A phenylalanine set in a helix, one turn from a glutamate, is the most distinctive residue of this site on thymine/uracil-DNA glycosylase, a DNA repair enzyme from Pyrobaculum aerophilum. The binder is a nanobody, and both chains are numbered sequentially, with no antibody scheme. All structures and outcomes here are computed, not measured.

Target sequence: MCSDLIPRGVDYTKFRDAIIKWYREFGEKDLPWRKAGDPWAVLVAALLLRKTTVKQVVDIYREFLRRYPSPARLADASVEEIKAIIQPLGMEHVRATLLKKLSEELVRRFNGQIPCDRDALKSLPGVGDYAASEVLLTACGKPEPLLDRNMIRVIERVFGIKSKKRRPHTDRELWNFARSLVPRDPELAKEFNFGVLDFARKVCTAKSPKCSLCPLANNVCVFYQKRERV

Starting nanobody: QLQLQESGPGLVKPSETLSLTCTVSGGSNSISGYAWGWIRQPPGKGLEWIGHIVGPIFTNYNPSLENRVTISVDTSKNQFSLKLSSVTAADTAVYYCARVDLQNEDRVHRGQGTLVTVSS

Modelled complex:
């Protein structure tokens, strides 16, 4: 036991606790895919949310899952049927073709079940690291980070770091760092990840971050501390 | 069982660089999930946190030392190191390497310590 240590710089526990507290008060807790225990439902959301807004997706997501509650049911659908449901999201031919191919691969290779394994998930059409993390985190009880540009922005600002890659979301070391921040408890892991994403969109925004509303500003955030050194 | 072992010269001349290595054995096979740090205790004084590293590149240093401190990791050897430049007699201390669990920062595993004396 290490007694009497005086931590310097960033306190990782304070960061996690502040984000989770913020999420419980202000987070988007009612998004249907955040409450889903079904990895199929989570994977569908992950694919439908690409380059679309949350507002556009919610109603279509519900109808999609009512119609196609499993990979087997989607694999039986024609591309034209799928296009008709997702048409309001745009790029419906490309998306419908991908969704059908994905469902056929799940039926053929995994007996219609979503594998709770990163390599297996990433082997599926249209599933990269982020979508794999969404499934593993939300439905498989695994403390994986949702490392998109929102989470990258918060992490880089709070901890005063910068990815060395042109495309930070491909930076394996940044993935490892983000993973080390995620709580091990599955429910806390979800609240933390969703909290960082919502906090990034509402408070730690790309332009003109709202540091006056930020619970991290005074004790944790390197970006804010540097701003205040005038 | 996790073992942390400090190694390096016990005597360093003023203005030179203090250099220590911590070899990690037992426990987890990975450095991920932990902060890997250095602590010191000057004679007759309390423990002082020098700094830590998370992963191979994400460092956090005590502001009073940050201009003189470098902590690095050699994952191939399960080692991490401390370099403290421009030492003076005030840097004489028992130096400990430590592992901090990022999920429970009260849980610290510490080496046995090594005395480093800064003397002419």
């Amino acid at each position: 036991m290490c007694s009497d240590l005086i931590p310097r710089g960033v306190d990782y526990t304070k960061f996690r606790d502040a984000i989770i507290k913020w999420y419980r008060e202000f987070g988007e807790k009612d998004l249907p895919w955040r409450k889903a225990g079904d990895p199929w439902a989570v994977l569908v959301a992950a694919l439908l949310l690409r380059k679309t807004t949350v507002k556009q997706v919610v109603d279509i997501y519900r109808e999609f899952l009512r119609r196609y509650p499993s990979p087997a049911r989607l694999a039986d659908a024609s591309v034209e049927e799928i296009k008709a449901i997702i048409q309001p999201l745009g790029m419906e031919h490309v998306r419908a073709t991908l969704l059908k191919k994905l469902s056929e691969e799940l039926v053929r290779r995994f007996n219609g079940q979503i594998p709770c394994d990163r390599d297996a998930l990433k082997s599926l059409p249209g599933v990269g690291d982020y979508a794999a993390s969404e499934v593993l985190l939300t439905a498989c009880g695994k403390p994986e980070p949702l490392l998109d540009r929102n989470m990258i922005r918060v992490i880089e600002r709070v901890f005063g770091i910068k990815s060395k890659k042109r495309r930070p979301h491909t930076d394996r070391e940044l993935w490892n760092f983000a993973r080390s921040l995620v709580p091990r408890d599955p429910e806390l892991a979800k609240e933390f990840n969703f909290g960082v994403l919502d906090f990034a969109r509402k408070v730690c925004t790309a332009k003109s971050p709202k540091c006056s509303l930020c619970p991290l500003a005074n004790n944790v955030c390197v970006f804010y501390q540097k701003r205040e050194r005038v | 069982q996790l073992q942390l072992q400090e190694s390096g010269p016990g005597l360093v001349k003023p203005s030179e660089t203090l250099s220590l290595t911590c070899t990690v054995s037992g426990g987890s096979n990975s450095i991920s999930g932990y902060a890997w740090g250095w602590i010191r205790q000057p004679p007759g004084k309390g423990l002082e946190w020098i700094g830590h590293i998370v992963g191979p590149i994400f460092t956090n240093y005590n502001p009073s030392l940050e201009n003189r401190v470098t902590i690095s990791v050699d994952t191939s050897k399960n080692q991490f190191s401390l370099k403290l430049s421009s030492v003076t007699a005030a840097d004489t201390a028992v130096y400990y390497c430590a592992r901090v669990d990022l999920q429970n920062e009260d849980r610290v595993h510490r080496g046995q310590g090594t005395l480093v004396t800064v003397s002419s």

The starting design has no reliably predicted position on the target.

## Round 1: F58I

For the F58I variant, binding to the target probably stays just as poor. The swap replaces an aromatic ring in CDR2 with a branched aliphatic side chain. Neither version is placed reliably enough to compare contacts, and the start remains the current lead.

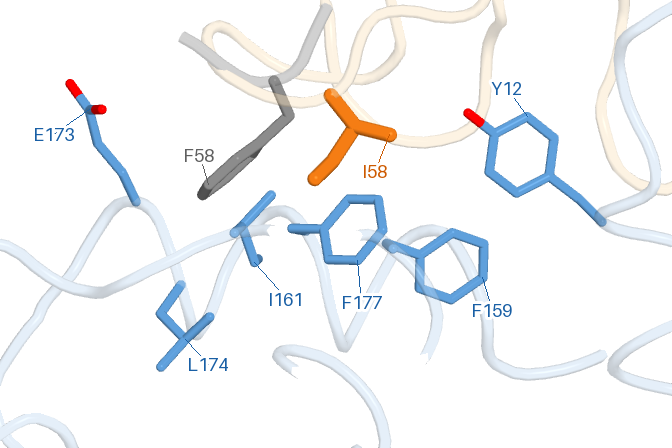
F58I, with the old side chain in gray, the new one in orange and target residues, including Ile161, Leu174 and Phe177, in blue. Throughout, dashed lines are the polar contacts of just the one model drawn; only those that persist from model to model count as bonds in the text.

## Round 2: N60S

Where N60S is made, predicted affinity remains equally weak. Shortening this polar CDR2 side chain still leaves the nanobody without a settled position, so Asn60 stays.

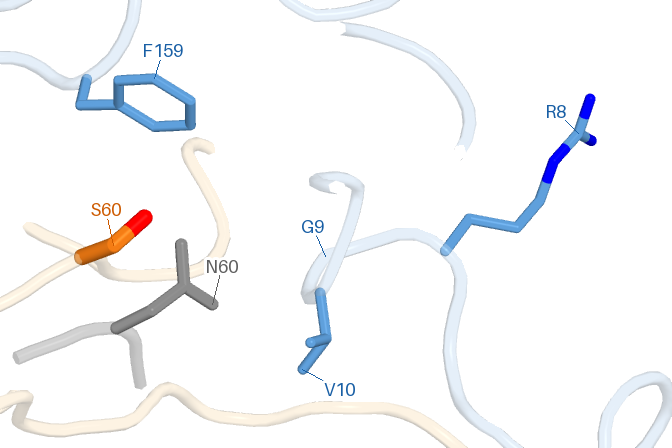
N60S, with target Arg8, Gly9, Val10 and Phe159.

## Round 3: I57R

The predicted outcome of I57R for engagement of the target is a large improvement. With isoleucine at this CDR2 position there is no dependable complex, whereas Arg57 forms a salt bridge with target Asp171 and rests against Glu173. A long, positive side chain suits this acidic pair and plausibly anchors the loop. The variant becomes the current lead.

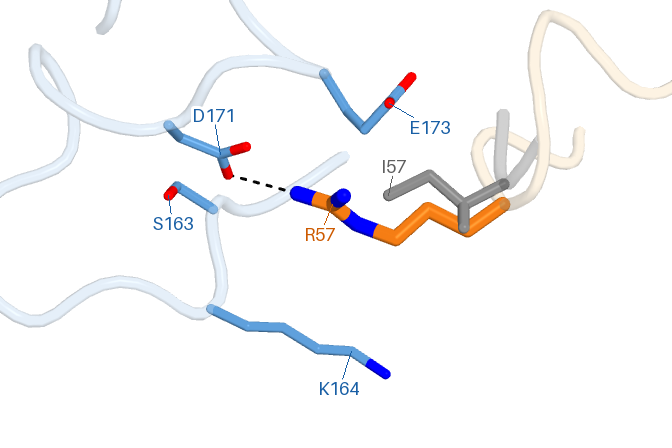
I57R, with target Ser163, Lys164, Asp171 and Glu173.

## Round 4: F58R

For the F58R variant, binding probably deteriorates sharply. In the current lead, Phe58 nestles among target Ile161, Glu173, Leu174 and Phe177; with arginine, the nanobody can no longer be placed with confidence. This mostly nonpolar patch seems to need the ring and is likely a poor home for a charge. Phe58 stays.

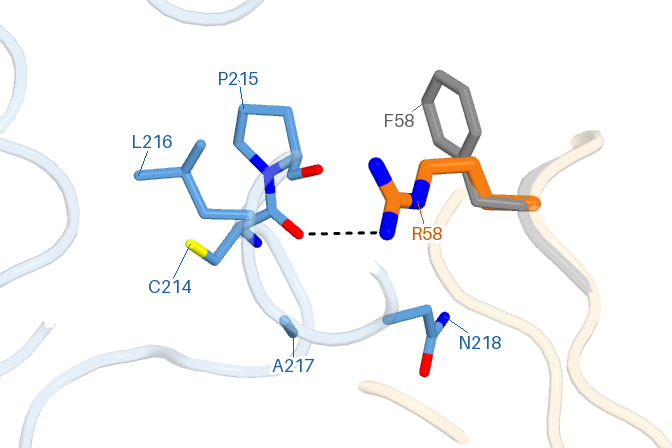
F58R, with the old binder laid onto the new pose and target Cys214 through Asn218 drawn.

## Round 5: V108L

Where V108L is made, modelled affinity is roughly preserved. Val108 in CDR3 touches target Ile6, and the longer leucine also reaches Asp4. Other contacts come and go: binder Ile39 gains target Pro7, for example, while binder His52 loses its packing with Tyr12. These changes may cancel out, and Val108 is retained.

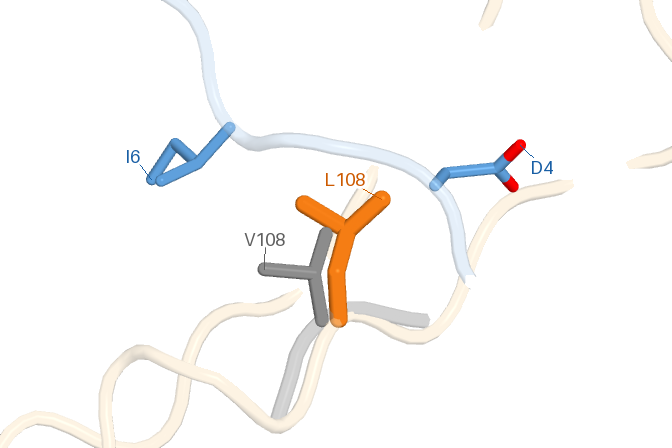
V108L, with target Asp4 and Ile6.

## Round 6: F58V

The computed outcome of F58V is a large loss of engagement. Phe58's contacts with target Ile161, Glu173, Leu174 and Phe177 give way to an uncertain placement. Valine is nonpolar but probably too short to fill the patch. Together with F58R, this suggests that size and chemistry both matter, and the swap is dropped.

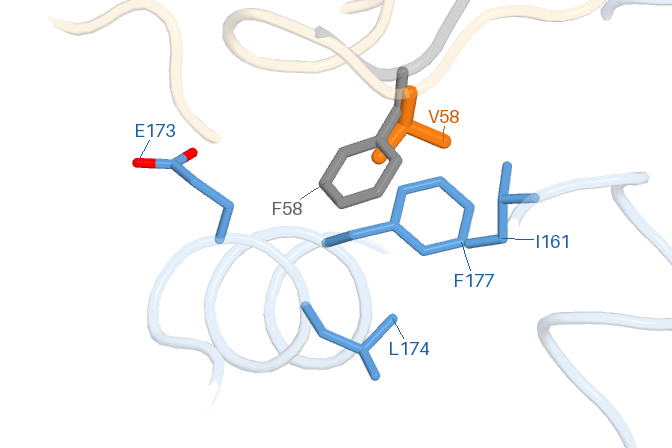
F58V, with target Ile161, Glu173, Leu174 and Phe177.

## Round 7: G33N

For the G33N variant, binding probably persists about unchanged. Gly33 in CDR1 only grazes target Ser180, while asparagine hydrogen-bonds to Arg184. The binder's framework residues Leu47 and Trp49 also pick up target Ile6. The new hydrogen bond may merely replace bonds to water, and the current lead keeps glycine.

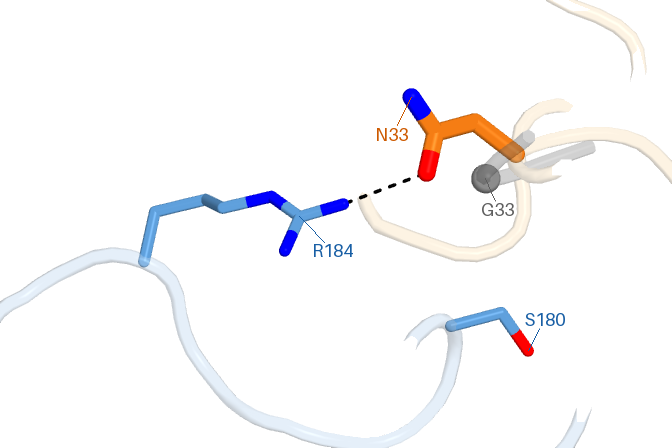
G33N, with target Ser180 and Arg184.

## Round 8: G33Y

Where G33Y is made, predicted affinity falls steeply. Glycine's light contact with target Ser180 goes, along with any trustworthy placement of the nanobody. Since asparagine is tolerated, the likely problem is too little room for a bulky ring. The swap is set aside.

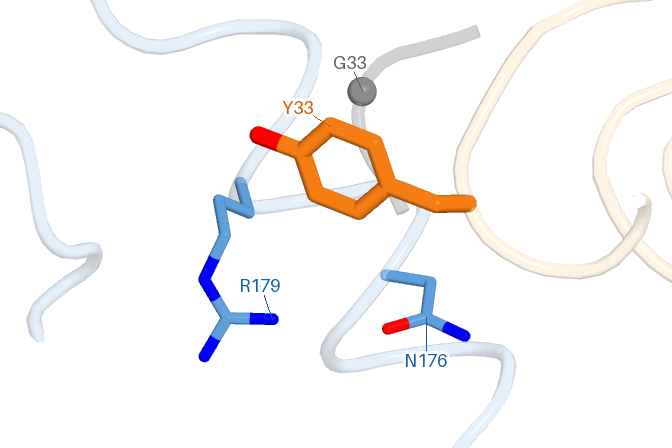
G33Y, with the old binder laid onto the new pose and target Asn176 and Arg179 drawn.

## Round 9: I31E

The expected outcome of I31E for engagement is an improvement. Neither isoleucine nor glutamate at this CDR1 position holds a lasting contact with the target, although a salt bridge appears elsewhere, between framework Glu66 and target Arg229. Glutamate may suit a position facing water, but local contacts do not explain the gain. The current lead becomes I31E+I57R.

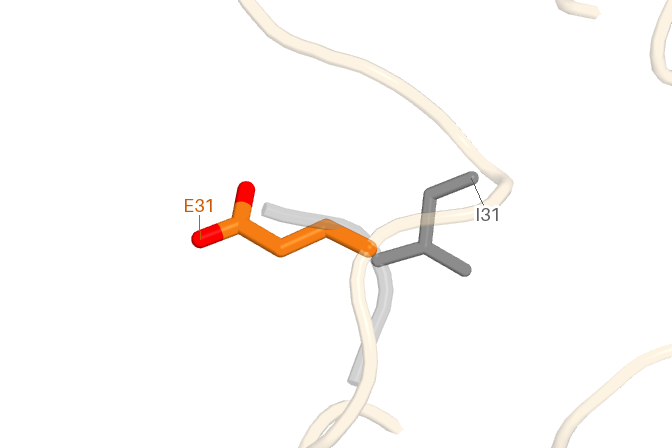
I31E, with no target residue close enough to draw.

## Round 10: N29V

For the N29V variant, binding probably stays much the same. This CDR1 position makes no consistent target contact with either side chain. Elsewhere, binder Asp106 gains a salt bridge with target Arg8 but approaches the similarly charged Asp4, and binder Glu66 loses its bridge to Arg229. The shifts may offset one another, and Asn29 stays.

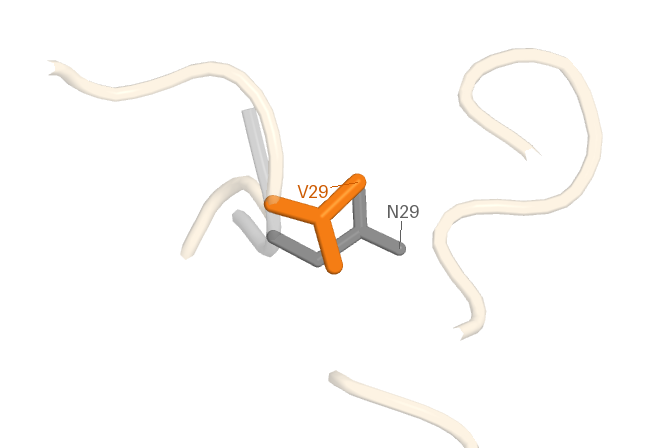
N29V, with no target residue near enough to show.

## Round 11: L102F

Where L102F is made, this binder's predicted affinity drops. Leu102 in CDR3 lies against target Tyr12 and hydrogen-bonds through its backbone to Arg16. Phenylalanine keeps both and adds target Phe177, Ser180 and Leu181, but binder His52 loses its packing with Tyr12, and binder Trp49 shifts from target Gly9 to Val10. The ring may gain its contacts by disturbing the surrounding fit. Leucine is kept.

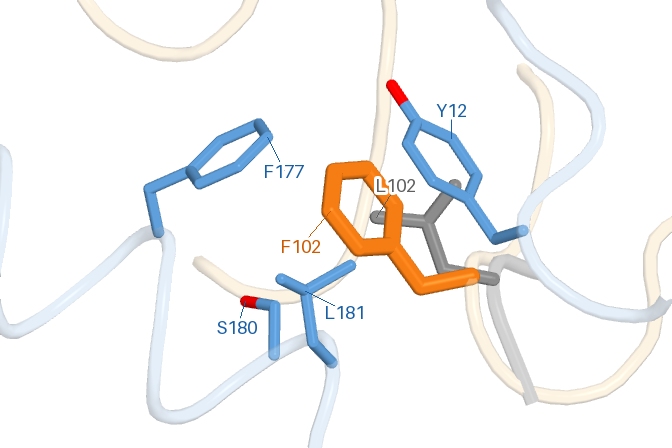
L102F, with target Tyr12, Phe177, Ser180 and Leu181.

## Round 12: L102V

The modelled outcome of L102V is essentially no change in engagement. Valine preserves the contact with target Tyr12 and the backbone bond to Arg16, so a smaller aliphatic side chain appears sufficient. Binder Glu66 again loses target Arg229 without evident cost, which argues against that bridge being essential. The swap is not carried forward.

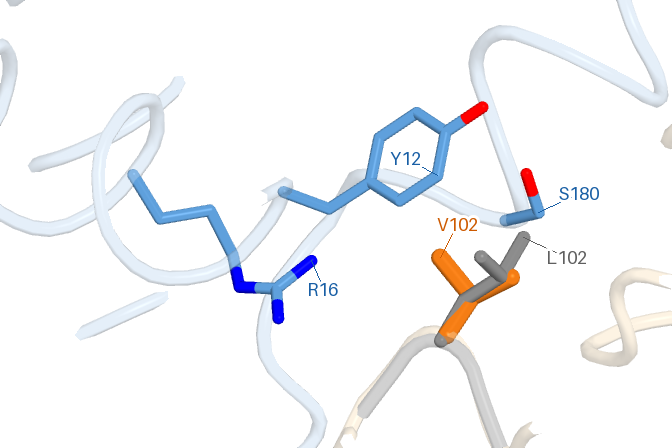
L102V, with target Tyr12, Arg16 and Ser180.

## Round 13: V54I

For the V54I variant, binding probably deteriorates. Val54 in CDR2 sits against target Phe177, and isoleucine reaches Tyr12 as well. CDR3 gains contacts, but binder Arg57 loses a salt bridge to target Glu173, as does binder Glu66 to Arg229. One extra carbon may be enough to nudge CDR2 out of its best fit. Val54 stays.

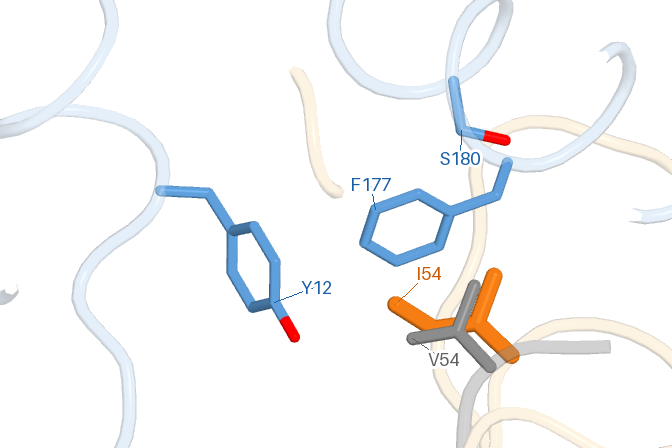
V54I, with target Tyr12, Phe177 and Ser180.

## Round 14: P56T

Where P56T is made, computed affinity climbs. Pro56 in CDR2 simply leans on target Glu173. Threonine keeps that contact and adds hydrogen bonds to the same glutamate through both backbone and side chain. It supplies an amide hydrogen and a hydroxyl that proline lacks, which probably explains the gain. The current lead becomes I31E+P56T+I57R.

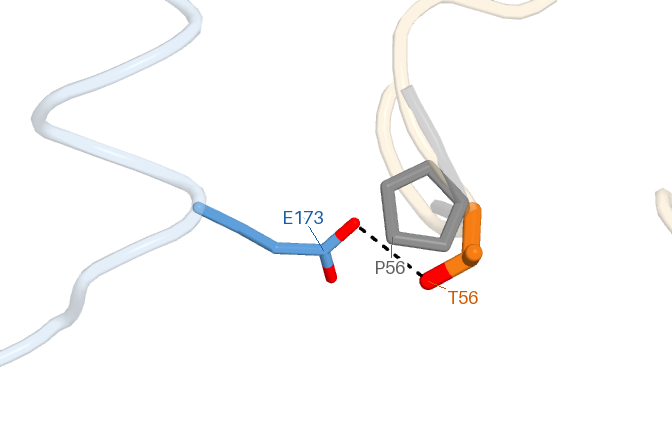
P56T, with target Glu173.

## Round 15: N60H

The predicted outcome of N60H for engagement is little or no change. Asn60 touches target Val10; histidine does too, while also meeting Phe159 and hydrogen-bonding to its backbone. Binder Leu47 meanwhile moves from target Leu5 to Ile6 and Pro7. The contacts do not explain why these additions bring no benefit, and Asn60 is retained.

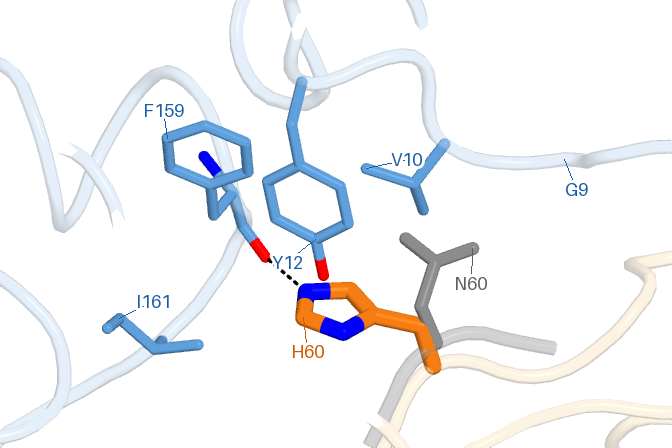
N60H, with target Gly9, Val10, Tyr12, Phe159 and Ile161.

## The resulting design

The best design overall is I31E+P56T+I57R. It is predicted to bind far better than the start, with moderate confidence in the modelled interface.

Final sequence: QLQLQESGPGLVKPSETLSLTCTVSGGSNSESGYAWGWIRQPPGKGLEWIGHIVGTRFTNYNPSLENRVTISVDTSKNQFSLKLSSVTAADTAVYYCARVDLQNEDRVHRGQGTLVTVSS

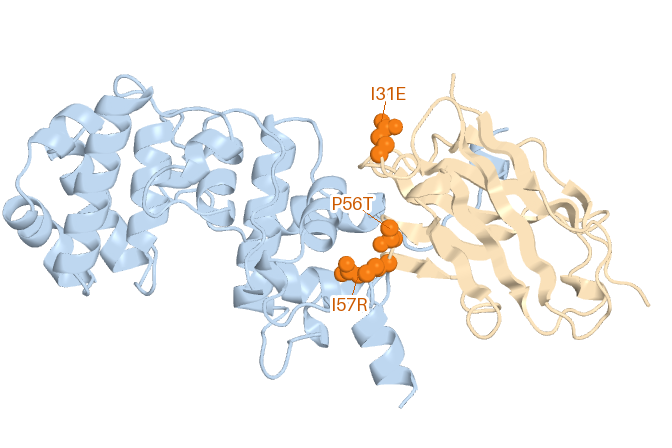
The whole final complex, with the target in pale blue, the binder in pale orange and the side chains of I31E+P56T+I57R as orange spheres.

The predictions favor a binder whose CDR2 matches two neighboring surfaces. The acidic one, target Asp171 and Glu173, calls for a positive side chain such as Arg57 and a hydrogen-bond donor such as Thr56. The nonpolar one, target Ile161, Leu174 and Phe177, calls for the ring of Phe58, with a compact Val54 beside Phe177. In CDR3, leucine or valine at 102 suits target Tyr12. In CDR1, position 33 accepts glycine or asparagine, and glutamate is favored over isoleucine at 31 for reasons that remain unclear.

The predictions disfavor arginine or valine at binder position 58, and the added bulk of tyrosine at 33, isoleucine at 54 or phenylalanine at 102. On this target they reward side chains of matching chemistry and size over those that simply touch more residues.